# A nanobody against an Mth938-like protein

The target was an Mth938-like domain-containing protein from Candidatus Trichorickettsia mobilis, possibly a single domain of it.

Target sequence: MDITPLLSRNLNSITGYSSNGIKINDKLINYDIILSPQNLLIWQNQSGIDDPGSYIQIIEEIENQAYNNIILIIGTGNRYIPNLQLVRALFKKHNLAPEIMSTSNACHTYNVLVTEGRVVYAMLVVQAEPSF

Starting nanobody: EVQLVESGGGLVQTGDSLRLSCAASGSTRPFSQMAWFRQAPGKQRELVARVDLGGSTGYADFAKVRFTISRDTAKQTVYLQMSSLRPEDTAVYYCAVVLGRNIYWGQGTQVTVSS

Modelled complex:
């Protein structure tokens, strides 16, 4: 791992979060994302946050890294947090334990961890779920 | 694949009661919302009632007093108890569910209320 890119690059920081979406530096985004200091990816979260299949992409991303002590955050949006037992079990098989919280709290936590130089990945629900 | 089967519709008289059922299959995960909609001839499909996983309910104004939605999460089934039926309640009633980012619809069950 070349640590120089972390020190010399524009790191992704979250500068806003509202009903209109999430602001990453100067760009407003209204879809679900996987965020790290170095990368911003679309989170294909079609089946929902309680489906373990929604997390395969991030597990593969993390397992290709040589980092120790990776911090994983799941921001669940603003709704009632469902039972994520199957999701936690999936991550446990890969020696990971997600910190699960609202997207608002996840934004604050992510920024603090990036400022502290931590290896952090955030999976953030930004787009509202269908509701009648 | 998620499949929805509505039942309990039929021909009834003004003032009667009727209970609709919608059994969902094809998912072991609970639906975040289950709902009933209706569509009368020549009109747009409209929400009748909804219920979320925590048990919170919402009703259209015409349904608030006369209709009751409930769900049985273990059976993945949603019910609509309809009381004091009126001719204007005549419609095809549709079950709908939300799973993740997807909405699934049943084929509908006819309710006809005669004078």

Numbering is sequential along each chain. The target's site was made of loops: D32, the stretch N45–D51, Y80 and P82, and a tail ending in F132. All structures and binding outcomes here were predicted by computer, not measured. Each design was built on the best so far, the incumbent, and its replacements were kept only if it did better.

## The arginines of CDR1 and CDR3

The first design made the replacements R29K and N102K. Binder R29 had formed a salt bridge with target D50, touched D51 and hydrogen-bonded to the S47 backbone; binder N102 had hydrogen-bonded to target Q46. Per the model, the pair probably lowered affinity. No reliable pose emerged, so keeping a positive charge at position 29 was apparently not enough in this combination.

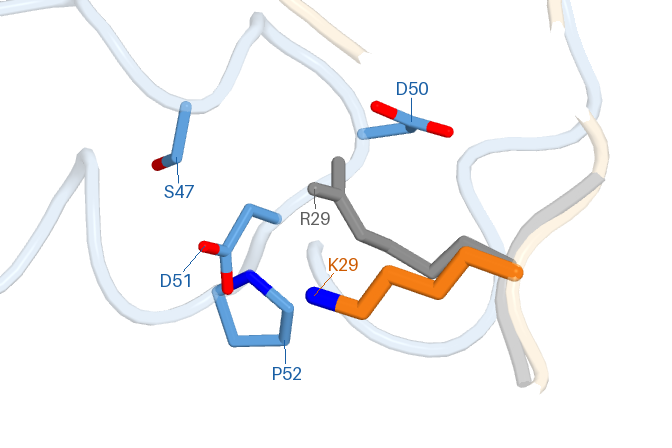
R29K laid onto the earlier pose near target S47, D50 and D51, with the old side chain gray, the new one orange and target residues blue. The close-ups each come from a single predicted structure, whose polar contacts are dashed; the description keeps to bonds found in a majority of the models.

R29M came with R101L. Binder R101 had formed a salt bridge with target D32, touched Q46, Q127 and E129, and hydrogen-bonded to the backbones of Q46, Q127 and A128. The replacements made predicted binding much weaker. The complex could not be modelled with confidence, plausibly because neither greasy side chain could pair with an aspartate.

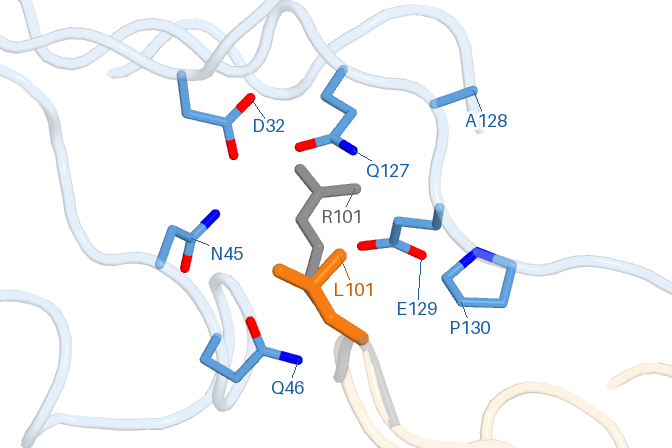
R101L laid onto the earlier pose near target D32, Q46 and Q127.

The next design combined R101K with S32M, where the binder's serine had only grazed target R79. According to the prediction, it bound better, and it became the incumbent. M32 rested against target P82, while K101 kept the D32 salt bridge and the Q46 and Q127 backbone bonds but lost the A128 bond. Added hydrophobic contact with the charge preserved may explain the gain, though neither replacement was tested alone.

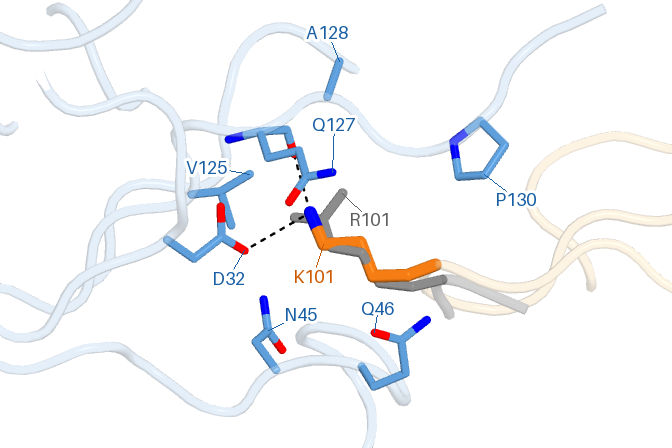
R101K beside target D32, Q46, Q127 and A128.

## Around the target's tail

Q33Y and A35T altered binder residues lying against target F132; Q33 had also hydrogen-bonded to its backbone and to S131. The model indicated that they probably cut affinity sharply. It gave no dependable pose, and the larger side chains may have crowded the phenylalanine.

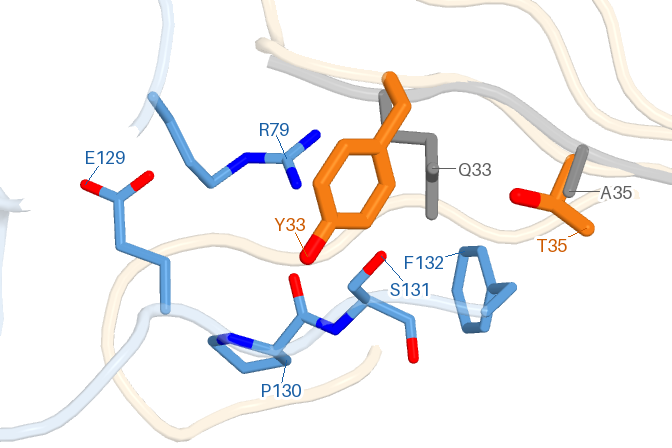
Q33Y and A35T laid onto the earlier pose near target S131 and F132.

G100A was paired with I103M. Binder G100 had skimmed target Q46–G48, E129 and P130, and I103 had pressed against P130 and F132. Computed binding became much weaker, and the binder's placement was uncertain. Glycine may have suited a cramped turn, or branched isoleucine may have fitted the tail better than flexible methionine.

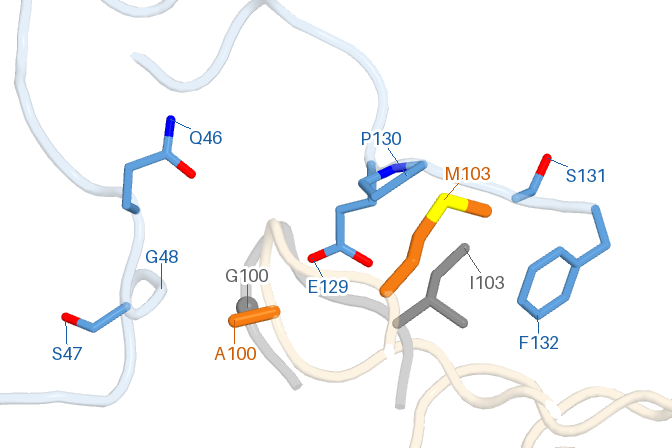
G100A and I103M near target Q46, G48, P130 and F132.

## Facing the N45–D51 loop

R29I replaced the binder's partner for target D50, and K101R restored the original partner for target D32. This variant was predicted to bind far worse than the incumbent. R101 kept the salt bridge and regained the A128 backbone bond, but I29 merely leaned on D50. The lost polar contacts at position 29 were the likelier cause.

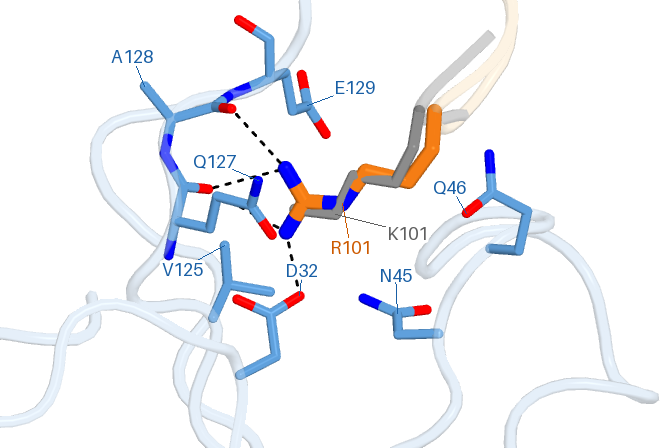
K101R beside target D32, Q46, Q127 and A128.

V98R and G100S changed a binder valine that had lain against target P130 and F132, and the nearby glycine. Per the model, affinity probably fell steeply. In a shifted pose, R98 hydrogen-bonded to the target's P130 backbone, and S100 to D50 and the S47 backbone. Binder R29 gained a salt bridge to D51 and K101 reached N45, but they lost their backbone bonds to S47 and Q127, respectively. The new bonds seemingly did not repay the disturbance.

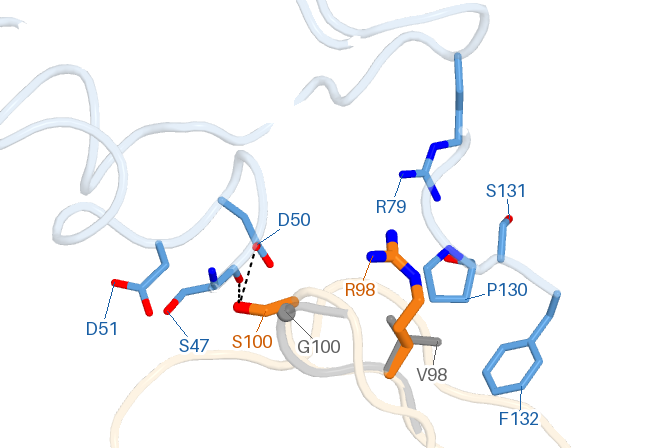
V98R and G100S near target S47, D50, P130 and F132, with the old binder laid onto the new pose.

G100L was joined by D52N, at a binder position with no lasting target contact. Together they made expected binding much weaker. No convincing complex resulted, perhaps because leucine could not fit where glycine had brushed the target.

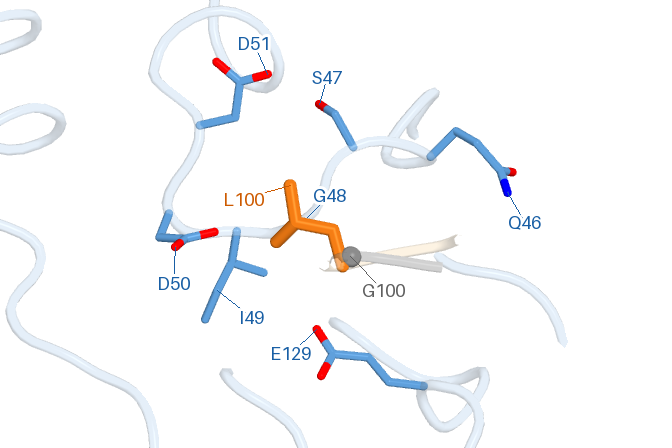
G100L laid onto the earlier pose near target Q46–D51 and E129.

R29S and K101R revisited the binder's salt bridges to target D50 and D32. According to the prediction, the variant bound far worse than the incumbent. R101 again reached D32, whereas S29 hardly met D50 or D51. Serine, though polar, presumably lacked the necessary reach and charge.

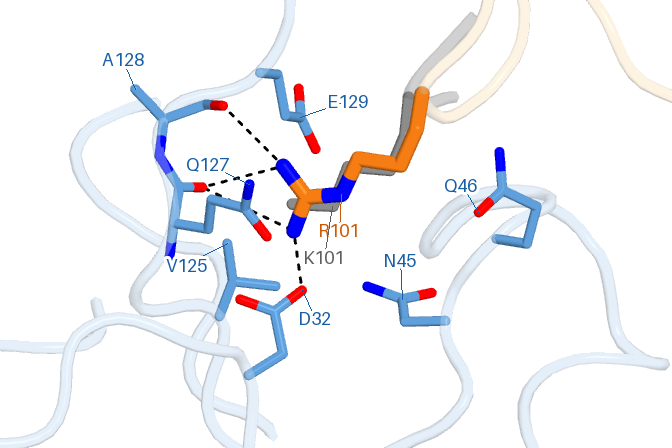
K101R among target D32, N45, Q46 and Q127.

P30R and G100T replaced binder residues that had made only glancing contact, P30 with target D50. The model suggested a large drop in affinity and settled on no trustworthy pose. Proline and glycine both shape backbones, so their value may have lain in positioning the loops.

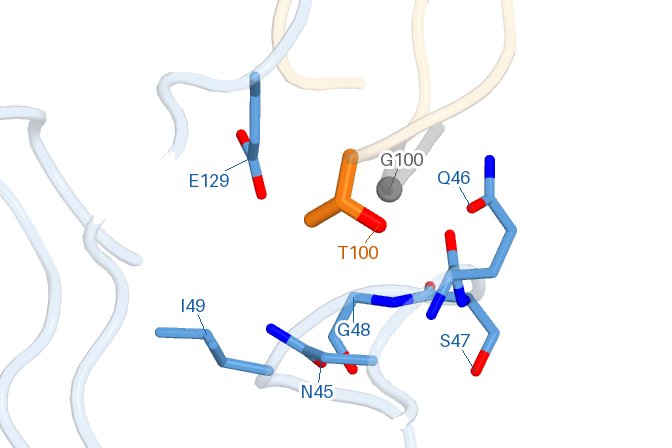
G100T laid onto the earlier pose near target N45–I49 and E129.

## CDR2 and the F132 pocket

R29H was combined with R50L. Besides R29's hold on the target's acidic loop, this involved binder R50, which had flanked target F132 and hydrogen-bonded to its backbone. Predicted binding was much weaker. Neither new residue held a steady contact, the pose moved, and binder Q33 and N102 lost their bonds to target S131 and Q46. Two anchors had probably gone at once.

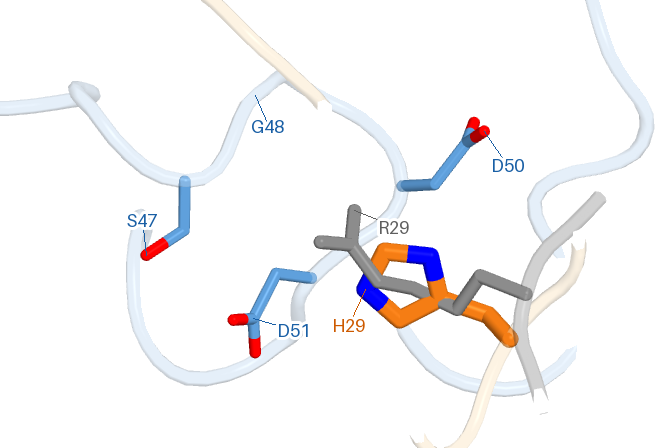
R29H near target S47, D50 and D51.

A35T and A96G changed two binder alanines that had touched target F132. The variant was computed to bind far worse than the incumbent, with no well-defined pose. Adding bulk at one wall and removing it at another may have spoiled the fit around the ring.

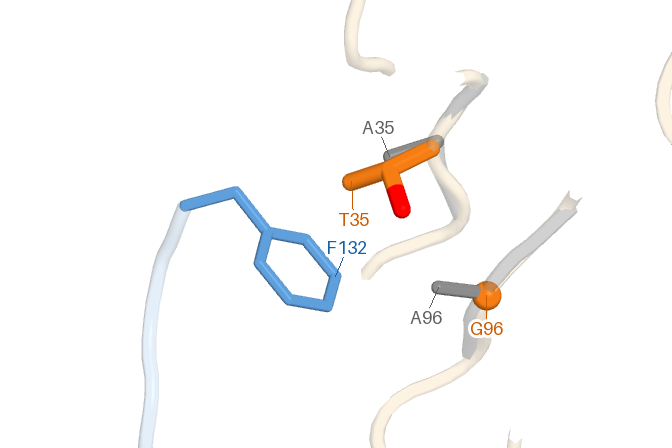
A35T and A96G laid onto the earlier pose around target F132.

R50I and D52V replaced the binder's CDR2 contact with target F132 and a neighbor that had no steady contact. Per the model, they probably reduced affinity greatly. The nanobody docked differently, with I50 against target I42 and Q44, and V52 just reaching Q44. As with leucine, a hydrophobic side chain at position 50 could not supply arginine's hydrogen bond, which may have helped fix the pose.

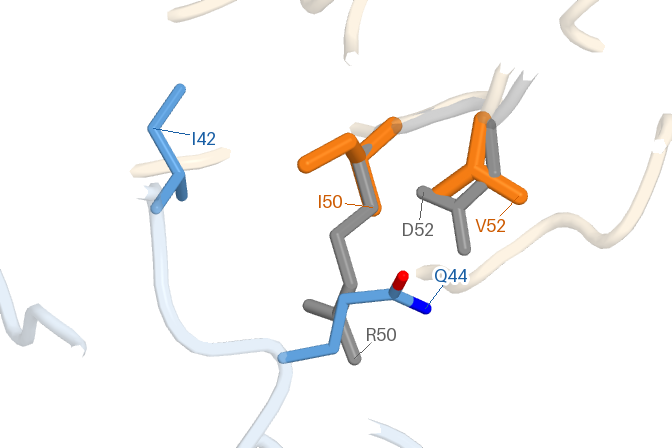
R50I and D52V near target I42 and Q44, with the old binder laid onto the new pose.

## The rim of the site

R29K and G100R changed the binder's arginine at target D50 and its glycine beside target Q46–G48. They made modelled binding much weaker and left the pose unresolved. Acidic residues lay nearby, but there may have been no room for arginine at position 100.

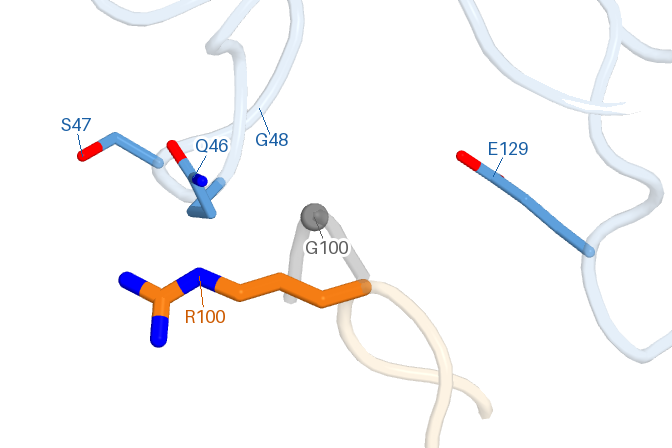
G100R near target Q46, S47, G48 and E129.

L53M and K101H altered the binder's contact with target P82 and its salt bridge to target D32. The prediction had this variant binding far worse than the incumbent. M53 made no lasting contact, and H101 offered D32 only a hydrogen bond while losing the Q127 backbone bond. Shorter and mostly neutral, histidine was probably a poor substitute for lysine.

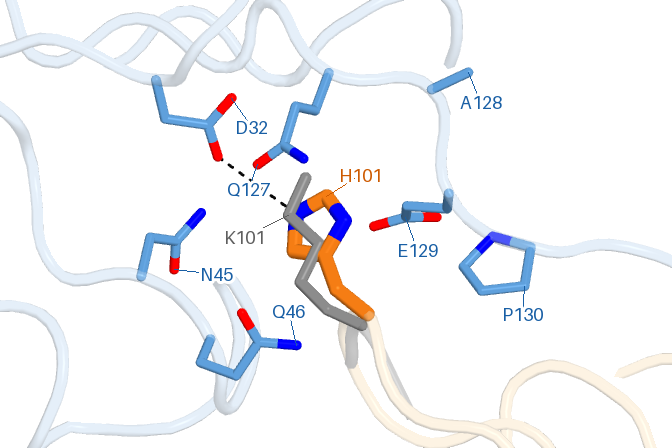
K101H beside target D32, Q46 and Q127.

Q33E accompanied G100R, changing the binder glutamine bonded to target S131 and F132 along with the CDR3 glycine. The model pointed to a probable large loss of affinity and offered no firm pose. Besides possible crowding at position 100, glutamate would lack glutamine's ability to donate a hydrogen bond to the tail.

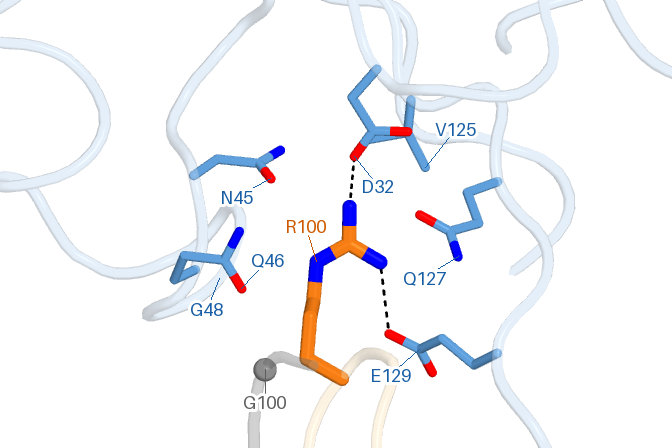
G100R near target D32, Q46, G48 and E129.

M32Y and L53I replaced two binder residues that had both rested on target P82. They made predicted binding stronger, and this design became the incumbent. Y32 hydrogen-bonded to target D50 and lay against D50 and E129, while I53 covered Y80 as well as P82. Binder Q33 lost its bond to S131, and K101 its contact with E129. The pair seemed to divide the surface more effectively, with a hydroxyl facing the acidic loop and a branched hydrocarbon facing the rings.

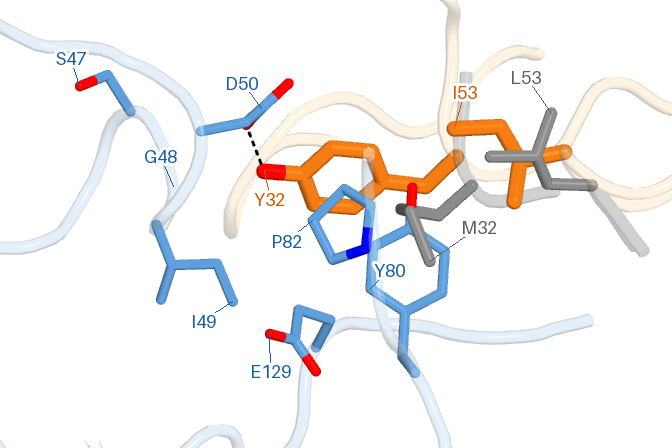
M32Y and L53I near target D50, Y80, P82 and E129.

## What the target asked of a binder

The best design carried S32Y, L53I and R101K relative to the start. It was predicted to bind far better than the starting nanobody, with moderate confidence in its interface.

Final sequence: EVQLVESGGGLVQTGDSLRLSCAASGSTRPFYQMAWFRQAPGKQRELVARVDIGGSTGYADFAKVRFTISRDTAKQTVYLQMSSLRPEDTAVYYCAVVLGKNIYWGQGTQVTVSS

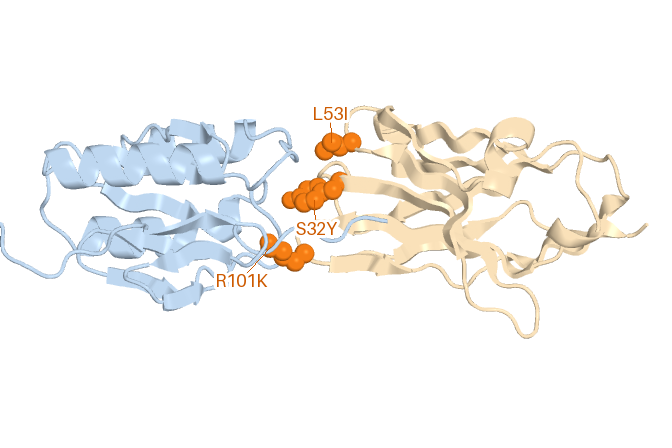
The final complex, with the target pale blue, the binder pale orange and the side chains that differ from the start as orange spheres.

The predictions favored a close-fitting pocket for target F132, lined by binder A35, F37, L47, A96, V98 and I103, with Q33 and R50 hydrogen-bonding to its backbone. They favored long, positive side chains at two target aspartates: arginine at binder position 29 for D50, and lysine at 101 for D32, where arginine also formed the bridge. Binder N102 added hydrogen bonds to target Q46. At the rim, the preferred pair was tyrosine at binder position 32, reaching target D50 and E129, and isoleucine at 53, covering target Y80 and P82.

Because replacements always came in pairs, individual effects remained inferences. On that basis, the predictions argued against replacing binder R29, removing the charge at 50 or 101, reshaping the F132 pocket, or putting any of the tested side chains in place of G100.